# Mutating a minibinder against a Rieske protein

The starting design is a 93-residue minibinder that sits against a Rieske (2Fe-2S) protein from Sphaerotilaceae, using strands 5 and 6, a loop and a helix.

Starting design: MELSNDDYVAKAYLRQDGDDYYFLVKVYDKDDPDGEPLASTRLDVDEGGEQSSLYVKKSDDGIYLAGIPLIDGPYDDPEEAESDILNFILKNI

Target: MNTATVRTPEWHPVAPSHHLRAGDNIVAGFAKGEELALWRSKDGGVQAWENRCPHRGLRLTMGRVLNGNLSCAYHGWEYAPDGRCAAIPANPSLPLPKNVRVRAFAVEERSGMVWVSTDAVEASGSTPRPTGSEAYFCRSLGVRLDASVLKDRLAQVGFERQGLWAWSGALAGQQVALLINEAGHELTLVHAWLNERLDVRQLRAVQAALRLLRRDLEAGGQNRRQA

Modelled complex:
């Protein structure tokens, strides 16, 4: 067996940490073709779960957070942050099934981002970091391109690759890091970070430039008709 | 607003809940447009007028729609947003 086939796990930047409000929302996420339910328990811990209820298979992103647990929208089964079934409110006298657990993926928070790996066994504190010192969140946006196309077009407009999912460049006179997350067919999420705190006018200029970049990158799709 | 293709009707409406705005998005079987939607989601709109990005997936399990939160940004015309949302959905289902 060649060590080249046993790799460092791939870590994907799936959401800014502040998108997950403790004990509150469930955010759709994506990592290497897996749909995720991302949520933060009241103690601040982040969960990255397969977006599928282990009871009947409904998407967990359709549920809600109740009493520190994630409640599935179908039958109201509640899952504790460790993924175990913690309550069946419609039948509270039933023994809780020990063999029902939400599939969880390895998750780490680093530099204001949630990182997920579908091929790591556990979190290790070794997640890749964005290159540079970009510490100030700018915005997230969806780009209507496959990730491979987006990466090629970013290079064509002068962004430099800094890691598997990280690019850097300049927009509106500001140094910007772009963290790229492949969500699905013709959808790639981009999380933009800045190396300094900006005032409101500067921030708006960078955000406008980022939207223009998105539109320019997507416009190439008009020339890609099959025929 | 409402648009359709050969198989589906998709509807998107701007809604308000207190000070919060969102687009309510639903997809229906064209043969049962008054029945239960095949899929629905909301796309939150932040105070800067930027709505959530939309994820669309059609598979053998059905249609999945999900909004992915955005943080900042201006938003100018809700009817243009509704049209873009619906065209993207119908292109992908």

Nothing here has been assayed: all structures and effects on binding are computed predictions.

On binder strand 5, E50 and K57 form salt bridges with target R139 and E35, while Y55 rests on target F30, A183 and L187. On strand 6, Y64 meets a polar patch and I68 a hydrophobic one. The binder's loop, from P69 to P74, runs past target H19, V27, S140 and R211. Its helix sets F88 against target R144 and K91 against target E186.

Each candidate carries binder mutations made in the parent sequence, the best design so far. They are carried forward only if the candidate is predicted to improve on it.

## E50R+K57Y+F88Y

Binder E50 and K57 pair with target R139 and E35, and F88 leans on target R144. In simulations of the complex, this variant is predicted to bind far less favorably than the parent sequence.

It has no reliable placement, so its new contacts are unknown. Plausibly, both salt bridges disappear and the new arginine repels target R139.

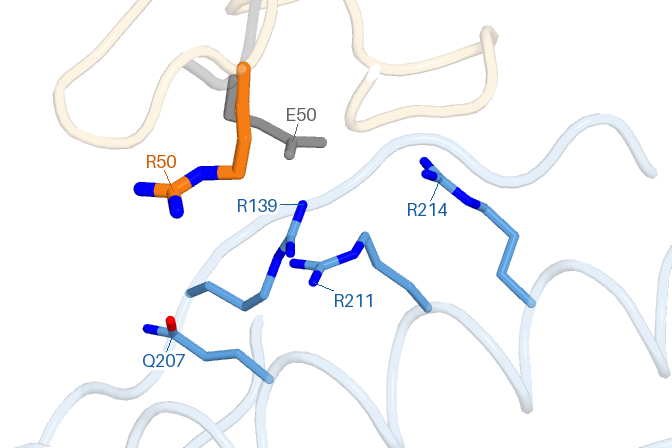
E50R overlaid on the parent's pose near target R139, R211 and R214, with the old side chain gray, the new one orange and target residues blue. Here and below, any dashes link polar atoms that lie close in one sampled model; the text goes by what most predictions agree on, which may be fewer bonds.

## L54I+N92M

Binder L54, on strand 5, grazes target R144 and L187, while N92, on the helix, just reaches target H185. According to the prediction, L54I+N92M makes the binder better at holding the target, and this becomes the parent sequence.

Binder I54 remains peripheral, but M92 settles against target H185, perhaps because its longer, nonpolar side chain covers the ring better. Elsewhere, the binder's I71 backbone gains a hydrogen bond to target R139, and its D84 a salt bridge with target R144. Neither mutation can be credited alone.

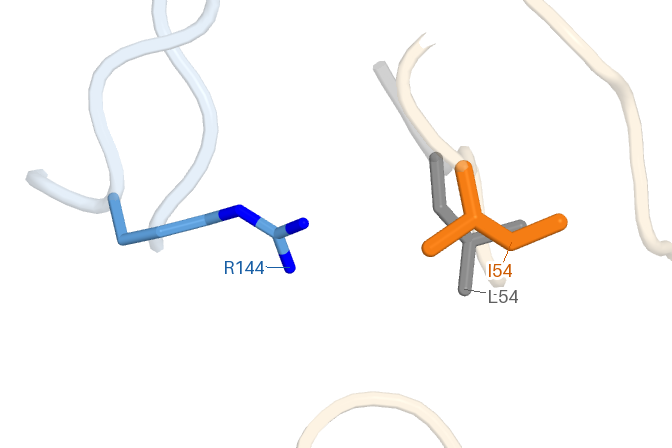
L54I beside target R144.

## S53N+Y55R+D72R

Binder S53 now only brushes target G142, Y55 covers target F30, A183 and L187, and D72 pairs with target R214. With these mutations, the binder is expected to bind much less tightly.

No dependable complex emerges. Y55R probably puts charge on a hydrophobic patch, while D72R would turn an attraction into repulsion.

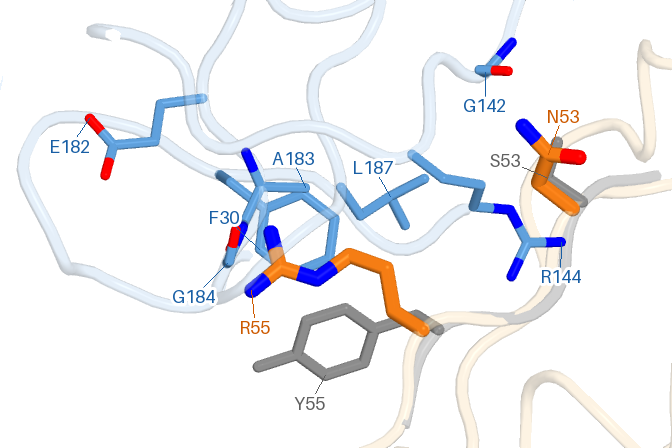
Y55R+S53N overlaid on the parent's pose near target F30, G142, A183 and L187.

## P69Q+F88Q

Binder P69 rests on target V27 and hydrogen-bonds through its backbone to target H19; F88 lies against target R144. P69Q+F88Q seems to diminish predicted affinity sharply.

The binder's position becomes uncertain. Proline restricts the backbone, so its loss may loosen the loop just as the helix loses an aromatic contact.

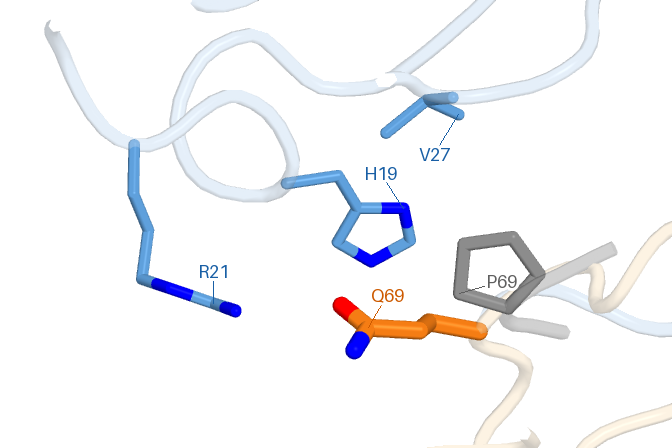
P69Q near target H19, R21 and V27.

## Y64Q+F88N

Binder Y64 lies against target E35 and R59 and hydrogen-bonds to target N51 and T61, while F88 meets target R144. The prediction for Y64Q+F88N is a probable impairment, and a large one.

The model cannot place this candidate reliably. Amides can form hydrogen bonds, but they likely cannot replace the broad faces of the rings.

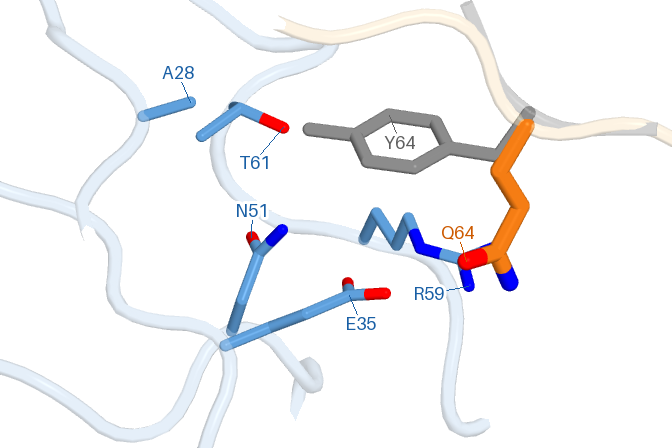
Y64Q overlaid on the parent's pose among target E35, N51, R59 and T61.

## Y55V+F88G

Binder Y55 spans target F30, A183 and L187, and F88 covers target R144. In simulations, the Y55V+F88G variant is computed to bind far less favorably than the parent sequence.

Its arrangement is unresolved. Valine is hydrophobic but may be too short to span the patch, and glycine removes a side chain while tending to destabilize helices.

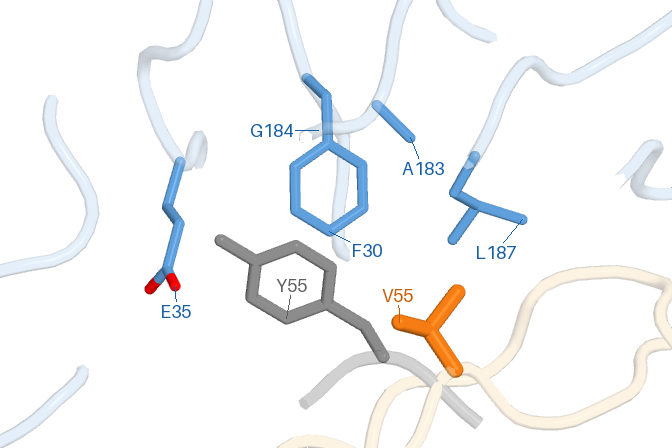
Y55V near target F30, A183 and L187.

## L70W+P74Y+F88D

In the binder's loop, L70 nestles against target S140, L141 and L189, and P74 against target R211; on the helix, F88 meets target R144. According to the prediction, these mutations make the binder much worse at holding the target.

No trustworthy contacts can be read. Tryptophan may be too bulky here, though the loss of proline or phenylalanine could matter as much.

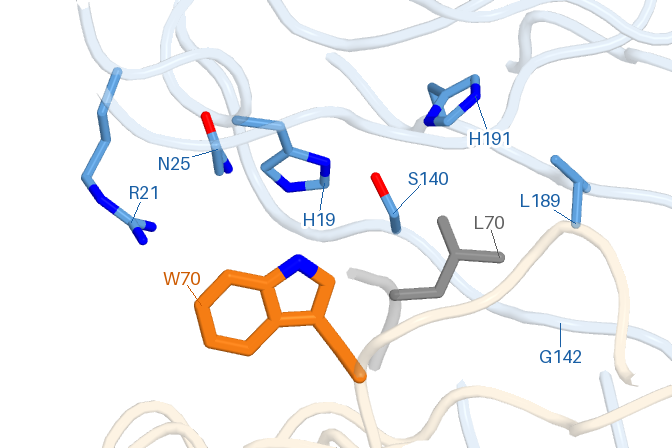
L70W overlaid on the parent's pose near target S140, G142 and L189.

## P69Y+M92R

Binder P69 contacts target H19 and V27, and M92 rests on target H185. With P69Y+M92R, the binder is expected to bind far less tightly.

It finds no convincing fit. A large ring may disturb the loop's shape, and arginine brings charge to a contact that methionine makes without any.

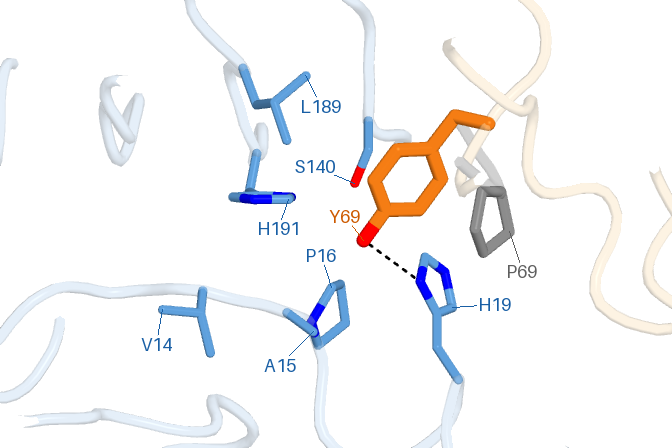
P69Y near target H19, S140 and L189.

## A66V+I68Y

On binder strand 6, A66 skims target A28, and I68 presses against target F30 and L189. A66V+I68Y seems to diminish predicted affinity greatly.

The bound position is unclear. Both side chains grow, so crowding against the target's strands is a reasonable guess.

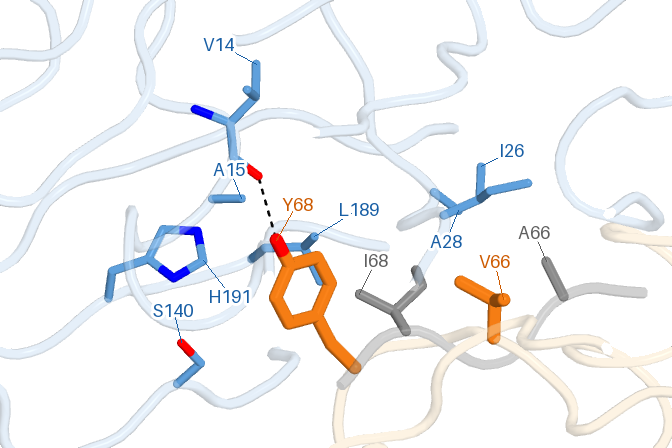
A66V+I68Y near target A28, S140 and L189.

## F88A+K91S

On the binder's helix, F88 covers target R144 and K91 pairs with target E186. The computed verdict on F88A+K91S is a probable, severe impairment.

Neither new side chain keeps a stable contact, and the binder shifts. Its I71 loses the hydrogen bond to target R139, and its D84 the salt bridge with target R144. The original pair probably helps position the wider interface.

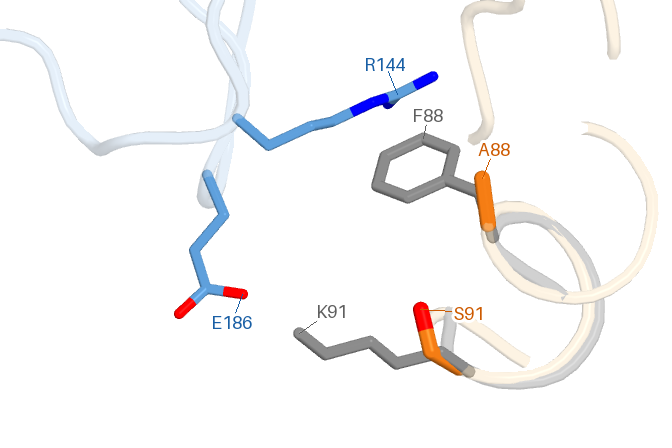
F88A+K91S beside target R144 and E186.

## L70I+F88E

Binder L70 touches target S140, L141 and L189, and F88 lies along target R144. In simulations, this variant is predicted to bind less favorably than the parent sequence.

Binder I70 keeps the same neighbors, and E88 both rests on target R144 and forms a salt bridge with it. However, binder D84 loses its bridge to that arginine, and binder I71 its hydrogen bond to target R139. The new salt bridge may merely displace an existing one.

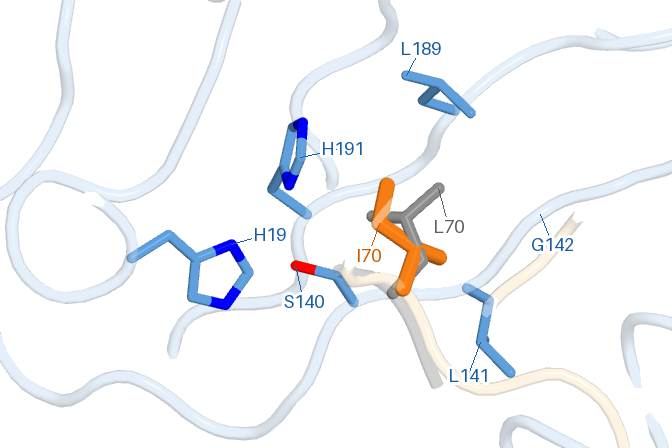
L70I among target S140, L141 and L189.

## A66V+P69Y+I71Y

Binder A66 grazes target A28, P69 meets target H19 and V27, and I71 lies against target R139, hydrogen-bonding to it through the backbone. According to the prediction, this combination makes the binder far worse at holding the target.

No clear binding mode appears. Added bulk may keep the strand and loop from seating.

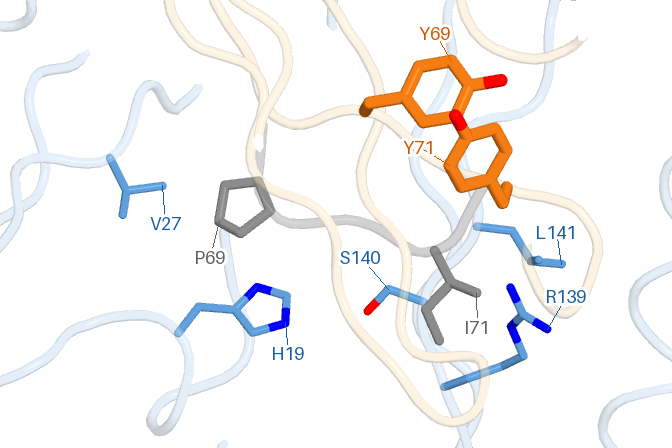
P69Y+I71Y overlaid on the parent's pose near target H19, V27 and R139.

## I68K+L70Y+F88I

Binder I68 contacts target F30 and L189, L70 contacts target S140, L141 and L189, and F88 contacts target R144. With these mutations, the binder is expected to bind much less tightly.

The modelled complex is too uncertain to interpret. Burying lysine against hydrophobic residues is usually costly, and tyrosine may crowd the loop.

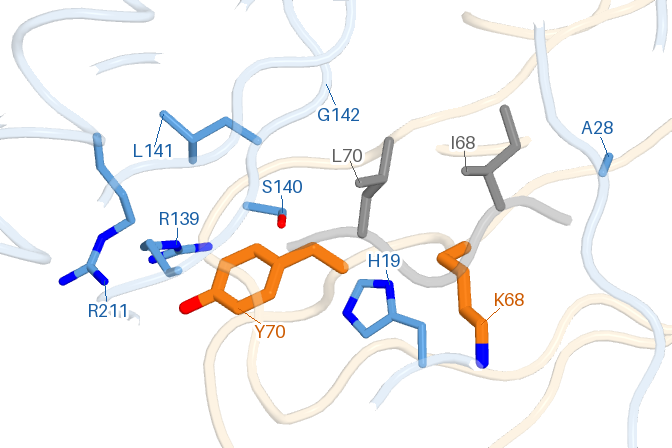
I68K+L70Y overlaid on the parent's pose near target A28, S140 and L141.

## Y64R+G73A

Binder Y64 sits among target E35, N51, R59 and T61, while G73 lightly contacts target R139, R211 and R214. Y64R+G73A seems to diminish modelled affinity steeply.

No reliable geometry results. Arginine could pair with target E35 but might be repelled by target R59, and alanine may restrict a bend that glycine allows.

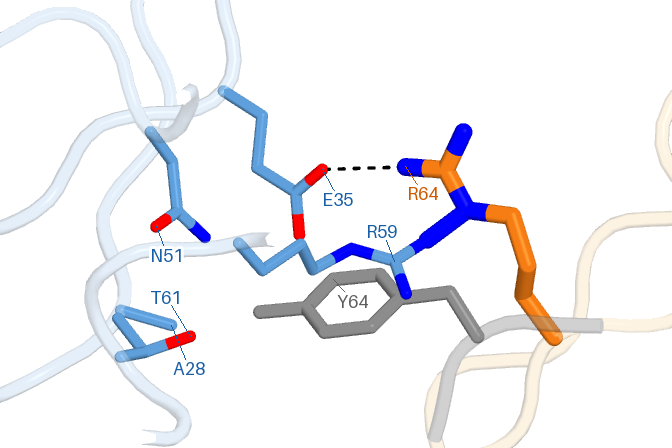
Y64R among target E35, N51, R59 and T61.

## Y64R+F88M

Binder Y64 hydrogen-bonds to target N51 and T61, and F88 leans on target R144. For Y64R+F88M, the prediction is a probable major impairment.

Placement is again doubtful. Every candidate so far that replaces binder Y64 fares badly, suggesting that its ring and hydroxyl suit this patch, although none changes it alone.

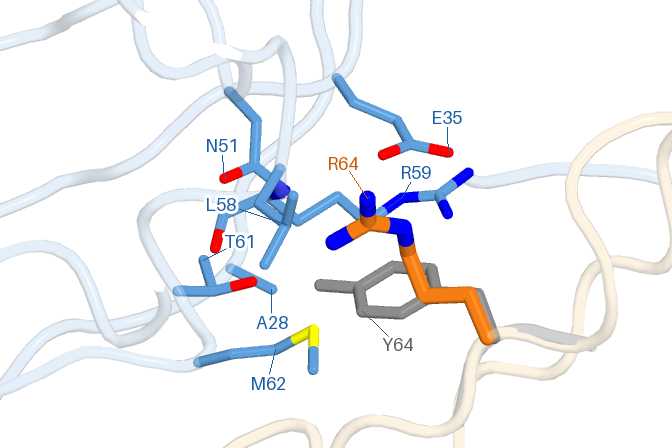
Y64R overlaid on the parent's pose near target E35, N51, R59 and T61.

## I54V+I68V+L70A

Binder I54 brushes target R144 and L187, I68 rests on target F30 and L189, and L70 on target S140, L141 and L189. In simulations, this variant is predicted to bind far more favorably than the parent sequence, and it takes over that role.

The smaller side chains touch less: V54 grazes target L187, V68 keeps target F30, and A70 keeps target S140 and L141. Binder I71, however, now rests on target L141, and its backbone gains hydrogen bonds to target R214 and the backbone of target G142. The backbone bonds from binder P69 to target H19 and from binder I71 to target R139 are lost.

Trimming the side chains together probably lets the loop lie more snugly along the target's strand.

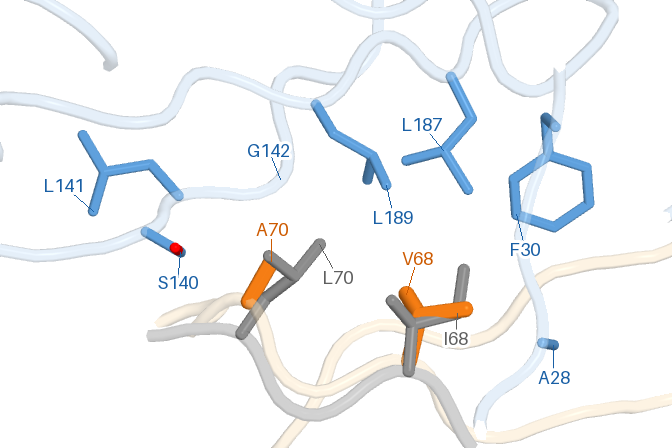
I68V+L70A near target F30, S140, L141 and G142.

## F88M+M92L

Binder F88 covers target R144, and M92 now contacts target H185 and E186. According to the prediction, F88M+M92L makes the binder much worse at holding the target.

The model offers no dependable placement, so contacts cannot explain the loss. Both replacements are hydrophobic, which hints that shape matters on this helix.

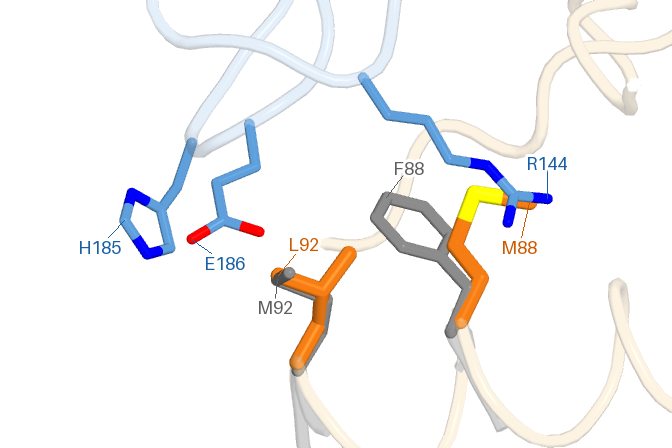
F88M+M92L overlaid on the parent's pose beside target R144, H185 and E186.

## E50K+A70R

Binder E50 forms salt bridges with target R139 and R211, and A70 tucks against target S140 and L141. With E50K+A70R, the binder is expected to bind far less tightly.

Binder K50 finds no lasting partner, and R70 only skims target L141 and G142. Binder P69 moves from target H19 and V27 to target S140, whose backbone loses its hydrogen bond with binder I71. Positive charge near the target's arginines and renewed bulk in the loop are the likely causes.

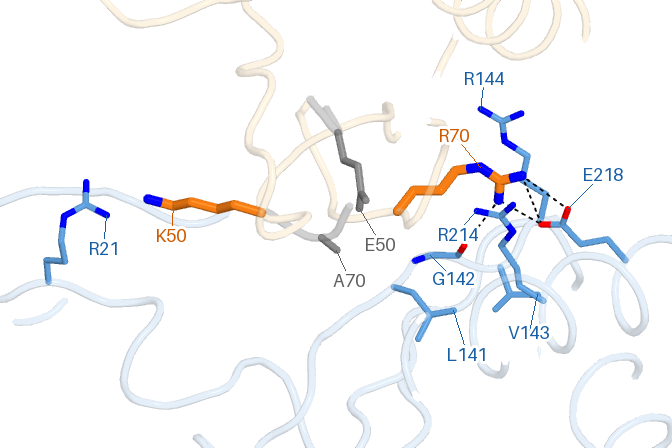
E50K+A70R, with the parent overlaid on the new pose, near target L141, G142, R144 and R214.

## The final design

The best design combines L54I+N92M with the later I54V+I68V+L70A, for a net change of L54V+I68V+L70A+N92M. It is predicted to bind far better than the starting design, and its interface is modelled with confidence.

Final sequence: MELSNDDYVAKAYLRQDGDDYYFLVKVYDKDDPDGEPLASTRLDVDEGGEQSSVYVKKSDDGIYLAGVPAIDGPYDDPEEAESDILNFILKMI

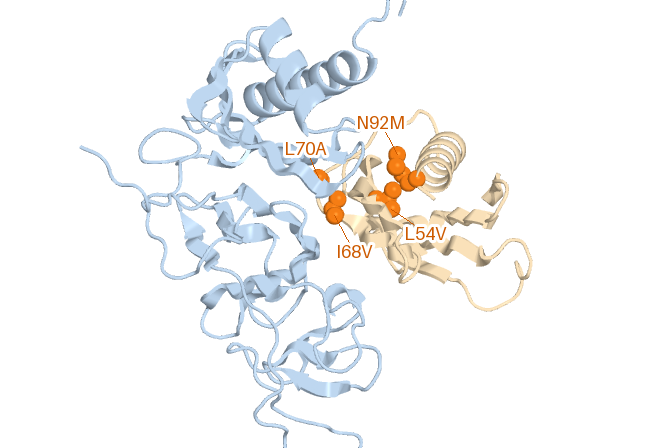
The whole final complex, with the target pale blue, the binder pale orange and side chains that differ from the start as orange spheres.

## What this target wants from a binder

Every candidate combines mutations, so preferences at single positions are inferences. The predictions favor small nonpolar side chains at binder V68 and A70, with the I71 backbone hydrogen-bonded to target S140 and G142. They also favor keeping the loop's P69, G73 and P74.

Around this loop, they favor aromatic rings: binder Y55 on the hydrophobic patch at target F30, Y64 reaching target N51 and T61, and F88 against target R144. Flexible binder M92 suits target H185 and E186. Charges are best kept complementary, with acidic binder E50, D72 and D84 facing the target's arginines, and binder K57 and K91 facing target E35 and E186.

The predictions disfavor bulk or positive charge at binder positions 68 and 70, reversing the charge at 50 or 72, and replacing the interface's aromatic residues, even with other hydrophobic side chains.